# Nanobody substitutions at an interface with UPF0102 protein CMK05_11400

The target is UPF0102 protein CMK05_11400 from Hyphomonadaceae: MPRGARQKAEAAGRFAEHYAEFILFLKGYRTLGRREKLPSGELDLVCRKGDLIVIVEVKKRKTFELGAEAVPASSWQRIGRAADLYLARGSGQYYNSDRRYDLFIVLPGLRFCHIHDAWRPDFPLTHG

The starting nanobody, numbered sequentially rather than by an antibody scheme, is: QVQLQESGGGLVQPGGSLRLSCAASGFTFIIAYMYWVRQAPEKGLEWVSTISLLGGNIYYKDSVKGRFTVSRDNAKNTLYLQMNSLKPEDAAQYYCAARKLGEDGSRLYRGQGTQVTVSS

Predicted complex (target, then binder):
């Protein structure tokens, strides 16, 4: 990509993550981590809602379908391994908590779609 | 109401080919991950293939790679499975399944199935 276009794309990604965090806060989520870099990958947002830990991948795309398409199974697998590492460190208090992997799609005009259970480690049924 | 209707099953000799179709209605097709699963008599459901909303991500069970091809036509709300080089072990009831993505979580739906029989 040209230098200016890359800078615009990176800034748009940071904005999308901040926007998602704000919306999630209004929905009762609490942020535990953001842009967490682990050996297996990076976590966009790690949140909790009550006893539930929610790993949120954030994508900004022109349409819902492009956003929903944006994360292949291999990327979700890396995210899952990163979440294991993240939750195992520190106090470890959330390591055994129930988890959900969500996708937050930021659309034009500050619209969004927050997809719960966008990926499950053992889904679909016997996939993997 | 979500409806998934499979067709295209039948009797074929080993090495033969079949093309399964799954017509979808009652939901917005493009918001669902689509799957083919199968079940032989007295066995559990076995995953066969996955195709993402726009077809950019496609996955196969190892034993069918290179022989089976999944595709979808979002304009016709139809999922397909092209099965080539069929083996006796592929004989099963084949089901189309859909995982609708949503803000209230995902829901999995399955059709009635179509029978594939492979015999010499």
């Amino acid at each position: 990509m040209p230098r200016g276009a890359r800078q615009k794309a990176e800034a748009a990604g940071r904005f999308a993550e901040h926007y998602a965090e704000f919306i999630l806060f209004l929905k009762g989520y609490r942020t535990l981590g953001r842009r967490e870099k682990l050996p297996s990958g990076e976590l966009d947002l790690v949140c909790r809602k009550g006893d539930l830990i929610v790993i949120v991948e954030v994508k900004k795309r022109k349409t819902f379908e492009l956003g929903a398409e944006a994360v292949p199974a291999s990327s979700w697998q890396r995210i899952g391994r990163a979440a294991d590492l993240y939750l195992a460190r520190g106090s470890g208090q959330y390591y055994n908590s129930d988890r959900r992997y969500d996708l937050f799609i930021v659309l034009p005009g500050l619209r969004f779609c927050h997809i719960h259970d966008a990926w499950r480690p053992d889904f679909p049924l016997t996939h993997g | 109401q979500v409806q998934l209707q499979e067709s295209g099953g039948g009797l074929v000799q080993p090495g033969g080919s079949l093309r399964l179709s799954c017509a979808a209605s009652g939901f917005t097709f493009i918001i669902a991950y689509m799957y083919w699963v199968r079940q032989a008599p007295e066995k559990g459901l076995e995953w066969v293939s996955t195709i993402s909303l726009l077809g950019g991500n496609i996955y196969y069970k190892d034993s069918v790679k290179g022989r089976f091809t999944v595709s979808r036509d979002n304009a016709k709300n139809t999922l397909y499975l092209q099965m080539n080089s069929l083996k006796p072990e592929d004989a099963a009831q084949y089901y189309c399944a859909a995982r609708k993505l949503g803000e209230d979580g995902s829901r999995l739906y399955r059709g009635q199935g179509t029978q594939v029989t492979v015999s010499s």

All structures and binding effects described here come from computation, not measurement.

## CDR2 and the flanking loops

The first trial makes Thr50Ile and Tyr59Gly in CDR2 of the starting design, whose pose is too uncertain to assign contacts. The pair is predicted to weaken binding. The variant cannot be placed reliably either, so the loss is unexplained. The start remains the template, the best design so far.

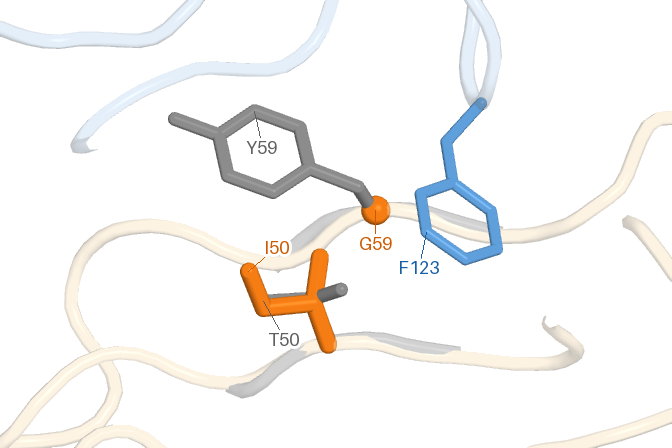
Tyr59Gly and Thr50Ile near target Phe123, with the old binder overlaid on the new pose, old side chains gray, new ones orange and target residues blue. In every panel, a dashed line is a polar contact in that particular model; the text counts only contacts that most of the models share.

The second trial combines Ile31Arg in CDR1 with Gly102Glu and Leu108Asp in CDR3, again without assignable starting contacts. The result is a large predicted gain, and this variant becomes the template. A defined pose emerges: Arg31 lies against target Phe64 and Glu65 and forms a salt bridge with the latter, Asp108 pairs with target Arg120, and Glu102 grazes target Ile115 and His116. Complementary charges plausibly anchor both loops, although this trial cannot apportion credit.

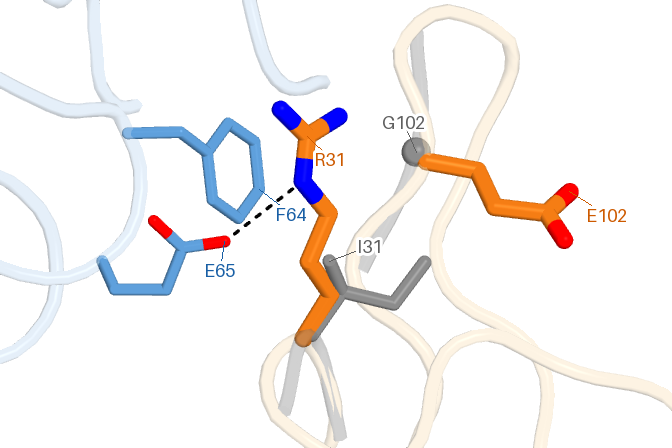
Ile31Arg and Gly102Glu, with target Phe64 and Glu65.

Next, Arg31Ile alone removes the arginine that meets target Phe64 and Glu65. This is predicted to impair binding severely. Ile31 still touches Phe64 but loses Glu65, and binder Ser106 loses hydrogen bonds to the target backbone at His116 and Asp117. Hydrophobic contact alone apparently cannot replace the charge pair.

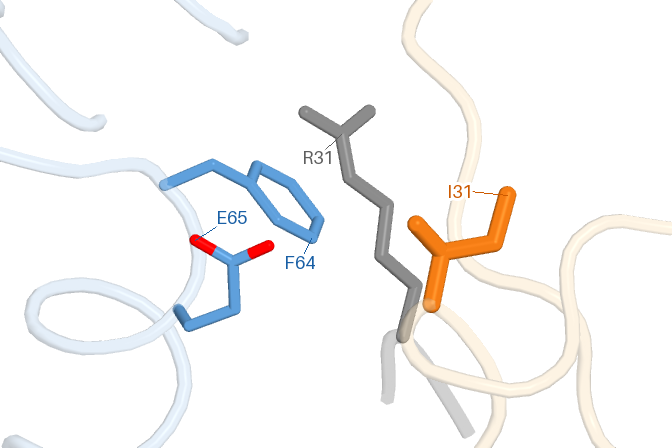
Arg31Ile beside target Phe64 and Glu65.

## The target helix around Glu69

Leu53Tyr and Leu54Asn replace two CDR2 leucines whose backbones hydrogen-bond to target Glu69. Leu53 rests on target Phe64, Glu65 and Ala68, and Leu54 on target Glu65, Leu66 and Glu69. A large predicted loss follows, and the variant has no dependable pose. Added bulk at 53, reduced hydrophobicity at 54, or both may spoil the fit against the helix.

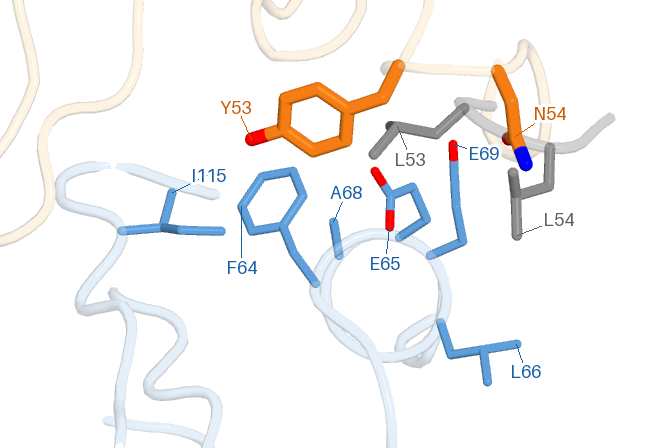
Leu53Tyr and Leu54Asn, with target Phe64, Glu65, Leu66, Ala68, Glu69 and Ile115.

Ser52Lys changes a neighbouring binder residue that also hydrogen-bonds to target Glu69. The substitution is predicted to weaken binding greatly, leaving the nanobody's placement uncertain. Although lysine complements glutamate in charge, it is probably too long for a site where a small hydroxyl suffices.

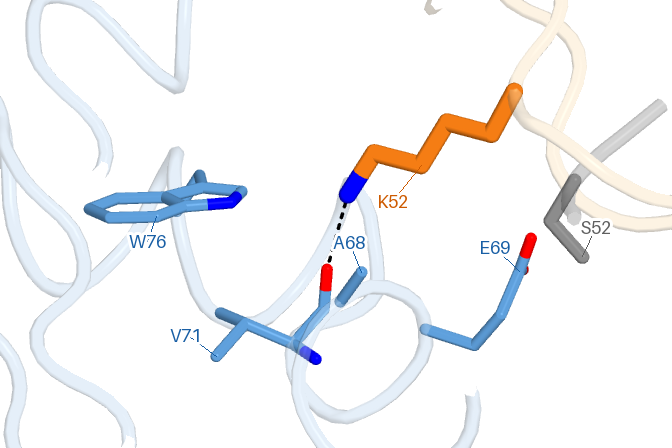
Ser52Lys among target Ala68, Glu69, Val71 and Trp76.

The sixth trial makes Arg31Asn, Leu53Pro and Arg107Tyr. Arg31 and Leu53 both engage the target helix, whereas Arg107 has no persistent partner. Together the substitutions are predicted to impair binding substantially. The pose shifts, with Asn31 retaining only target Phe64 and Pro53 only target Ala68. Binder Asp104 gains a salt bridge to target Lys27, but binder Trp47, Leu54 and Ser106 lose contacts. Likely causes include the missing charge at 31 and proline's inability to donate a backbone hydrogen bond.

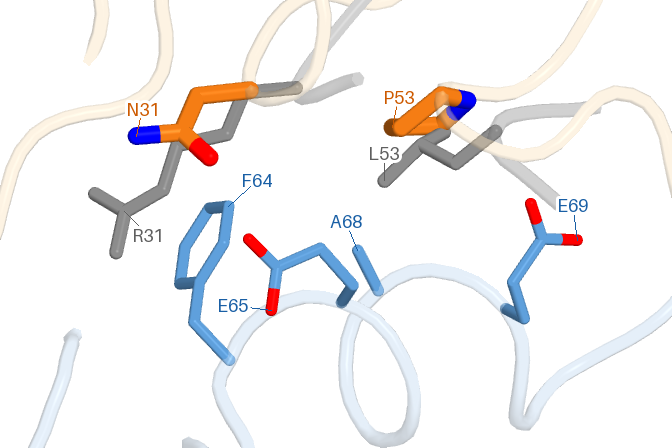
Leu53Pro and Arg31Asn, with target Phe64, Glu65, Ala68 and Glu69.

## CDR3 position 102 and the CDR2 surface

Glu102Phe puts an aromatic ring where the binder's glutamate only brushes target Ile115 and His116. The predicted loss is large. Phe102 scarcely reaches Ile115, while binder Gly55, Arg99 and Ser106 lose contacts with target Glu69, Phe123 and His116, respectively. The ring seems to disturb the surrounding interface without finding useful packing of its own.

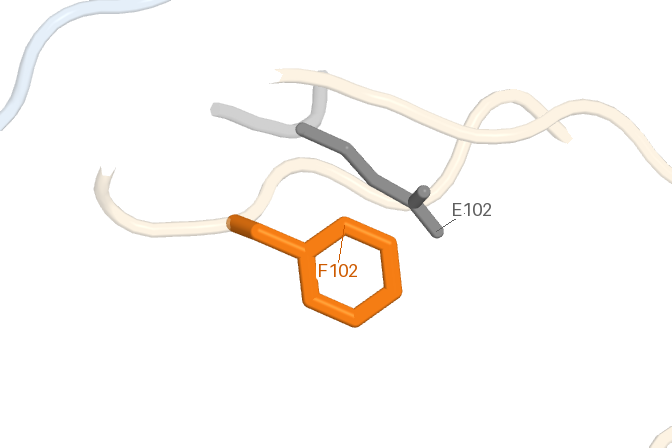
Glu102Phe, with no target residue near enough to be drawn.

Leu53Phe enlarges the binder side chain that sits against target Phe64, Glu65 and Ala68. It is predicted to weaken binding sharply, and no reliable pose remains. Because phenylalanine is also hydrophobic, shape is the likelier problem, consistent with the earlier variant carrying tyrosine here.

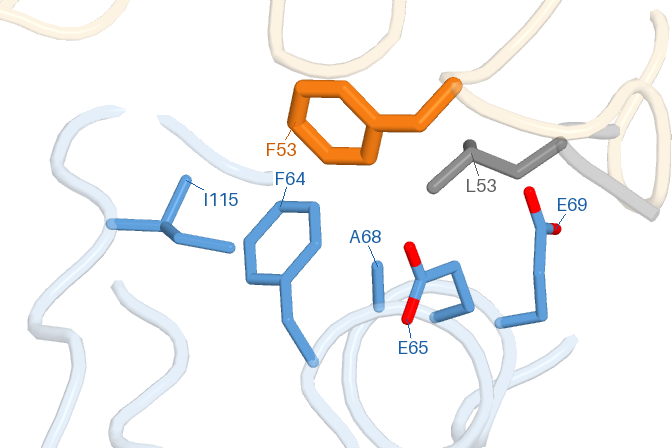
Leu53Phe, with target Phe64, Glu65, Ala68, Glu69 and Ile115.

The ninth trial pairs Tyr59Asn with Glu102Gly. Tyr59 contacts target Ala73 and Leu125 and hydrogen-bonds to the Ala73 backbone, while Glu102 skims target Ile115 and His116. The pair is predicted to improve binding, and both substitutions enter the template. Asn59 keeps only a faint contact with Ala73, and Gly102 remains peripheral. Elsewhere, binder Tyr33 gains a hydrogen bond to the target Val71 backbone, and framework Val37 and Leu45 meet target Pro124 and Leu125, although binder Leu53 and Gly55 lose helix contacts. Smaller side chains may let the framework settle closer, but neither substitution is tested alone.

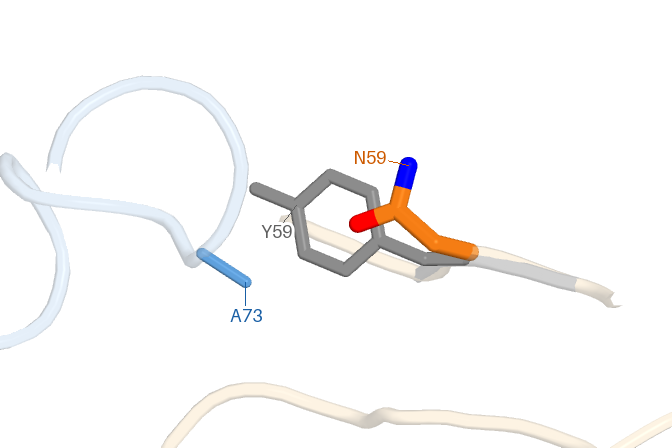
Tyr59Asn beside target Ala73, with the old binder overlaid on the new pose.

## Polar contacts across the three loops

Arg31Asn and Leu53Pro now accompany Gly56Lys. In the template, Arg31 pairs with target Glu65, Leu53 touches target Glu65 and Ala68, and the backbones of Leu53 and Gly56 bond to target Glu69. The combination brings a large predicted loss. Asn31 keeps only target Phe64, Pro53 hardly reaches the helix, and Lys56 lies against Glu69 without the backbone bond. A new hydrogen bond from binder Asn57 to Glu69 apparently cannot offset the lost polar interactions.

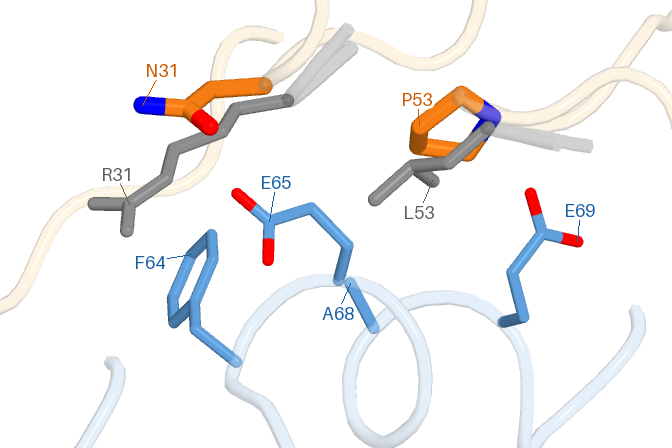
Arg31Asn and Leu53Pro near target Phe64, Glu65, Ala68 and Glu69.

Gly102Trp and Asp108Lys alter CDR3, where Gly102 lightly touches target Ile115 and His116, and Asp108 pairs with target Arg120 and contacts target Phe123. They are predicted to impair binding heavily, and the pose becomes uncertain. Lysine facing arginine would be repulsive, and tryptophan may intrude as phenylalanine seems to, so either could be responsible.

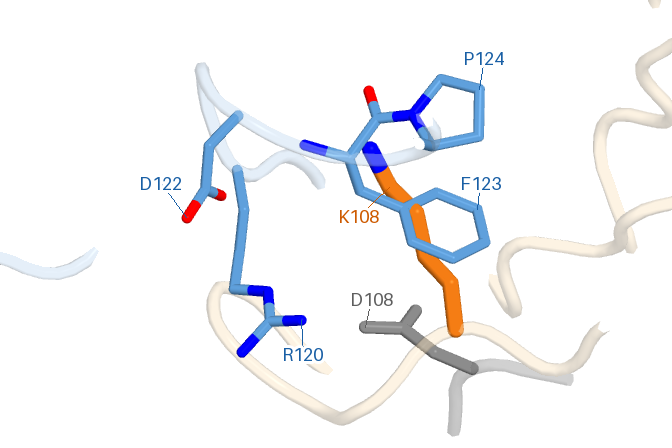
Asp108Lys with target Arg120, Asp122, Phe123 and Pro124, the variant overlaid on the earlier design's pose.

Tyr33Asn shortens a CDR1 residue that hydrogen-bonds to the target backbone at Ala68 and Val71. The substitution is predicted to strengthen binding and is carried into the template. Asn33 has no stable target contact. Binder Ser106 gains a hydrogen bond to target Asp117, and packing around target Phe123 and Pro124 is redistributed among binder Val37, Trp47 and Arg99. Removing the ring may ease the fit of other residues, but the contacts do not clearly explain the gain.

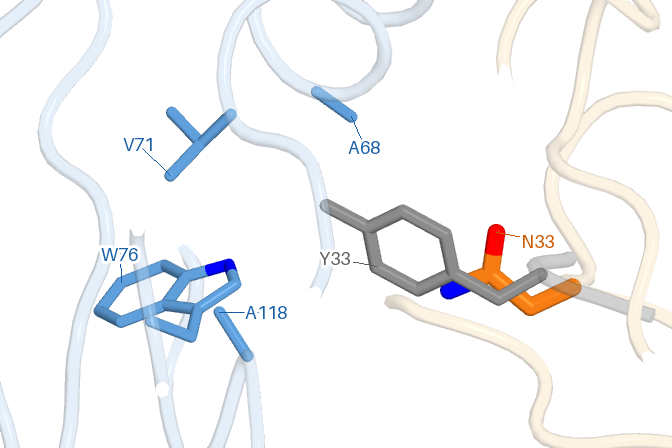
Tyr33Asn, with target Ala68, Val71, Trp76 and Ala118.

The thirteenth trial couples Arg31Ile, at the contact with target Phe64 and Glu65, to Lys100Glu, at a position without a steady partner. The outcome is a predicted loss. Ile31 retains Phe64, but the salt bridge disappears and binder Ile30 also leaves Glu65, while Glu100 finds no lasting contact. The earlier single substitution points to the missing arginine, though an effect of Glu100 cannot be excluded.

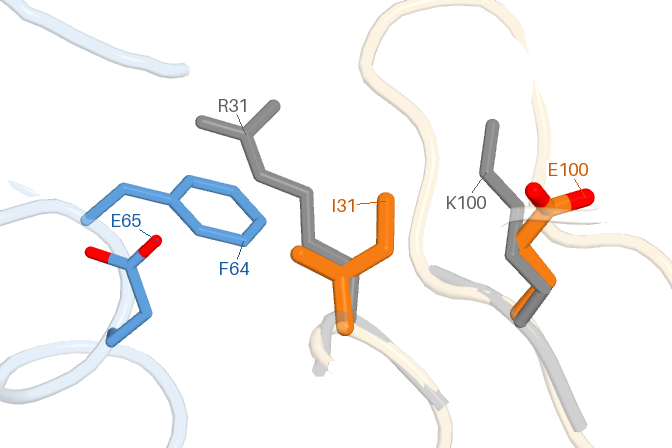
Arg31Ile and Lys100Glu, with target Phe64 and Glu65.

## The target segment from Ile115 to Arg120

Gly102Ser and Ser106Asp come next. Gly102 sits at the edge of target Phe64, Ile115 and His116, and Ser106 hydrogen-bonds to target Asp117 and Arg120. This pair is predicted to weaken binding considerably. Ser102 stays marginal, while Asp106 rests against Asp117 and bonds to the target Ala118 backbone instead of serine's partners. Placing a carboxylate beside another is a plausible cost, although the two substitutions are not separated.

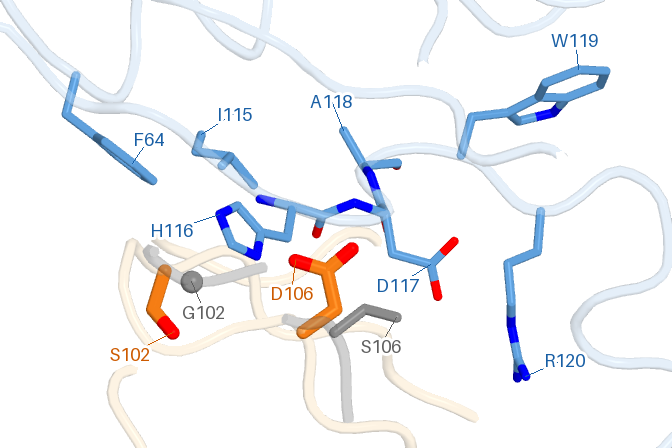
Ser106Asp and Gly102Ser, with target Phe64 and Ile115 through Arg120.

The fifteenth trial makes Gly56Tyr, Leu101Val and Gly102Tyr. The Gly56 backbone bonds to target Glu69, Leu101 contacts target Phe64 and Ala118, and Gly102 grazes target Phe64, Ile115 and His116. A large predicted loss results. In a shifted pose, Tyr56 touches Glu69 without the backbone bond, Val101 exchanges Ala118 for Ile115, and Tyr102 makes little contact. Replacing glycines with rings may restrict both loops, and the shorter valine could also contribute.

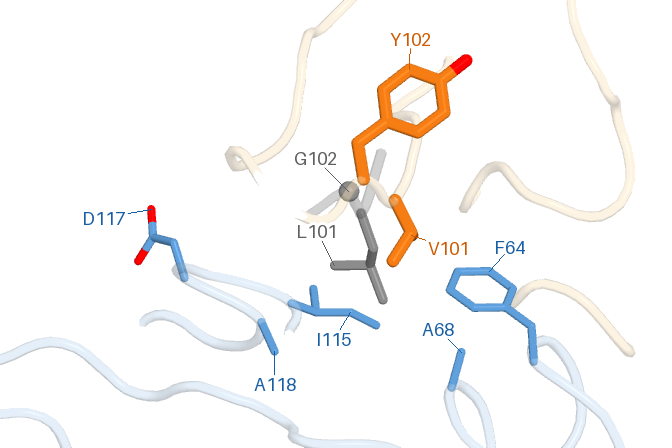
Leu101Val and Gly102Tyr, with target Phe64, Ala68, Ile115, Asp117 and Ala118.

## The interface as a whole

The best design is the template from the twelfth trial. It carries Ile31Arg, Tyr33Asn, Tyr59Asn and Leu108Asp, with position 102 back at glycine. Its modelled pose is well defined, and it represents a large predicted gain over the start.

Its sequence is: QVQLQESGGGLVQPGGSLRLSCAASGFTFIRANMYWVRQAPEKGLEWVSTISLLGGNINYKDSVKGRFTVSRDNAKNTLYLQMNSLKPEDAAQYYCAARKLGEDGSRDYRGQGTQVTVSS

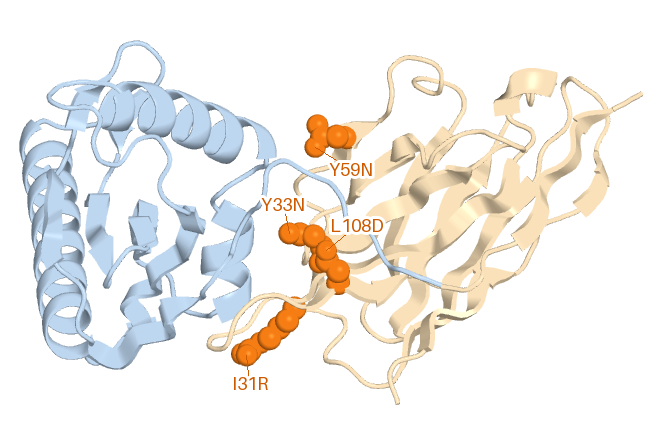
The final complex, with the target pale blue, the binder pale orange and side chains that differ from the start shown as orange spheres.

The predictions favor a binder that holds two parts of this target. At the helix, they favor arginine at 31 opposite target Glu65, a small hydrogen-bonding serine at 52, and leucines at 53 and 54, with the backbone from 53 to 56 free to bond to target Glu69. At the target loop from His116 onward, they favor serine at 106 beside target Asp117 and aspartate at 108 opposite target Arg120, though neither is tested alone. In the model, binder Arg99 also pairs with target Asp122, Leu101 spans the two parts, and binder Tyr35, Val37, Leu45 and Trp47 offer a hydrophobic surface to target Phe123.

The smaller asparagine is preferred to tyrosine at binder position 33 and, together with Gly102, at 59. The predictions argue against losing the positive charge at 31, lysine at 52, and aromatic rings at 53 or 102. On the less direct evidence of combined substitutions, they also disfavor proline at 53, large residues at 56, an acid at 106 and a base at 108.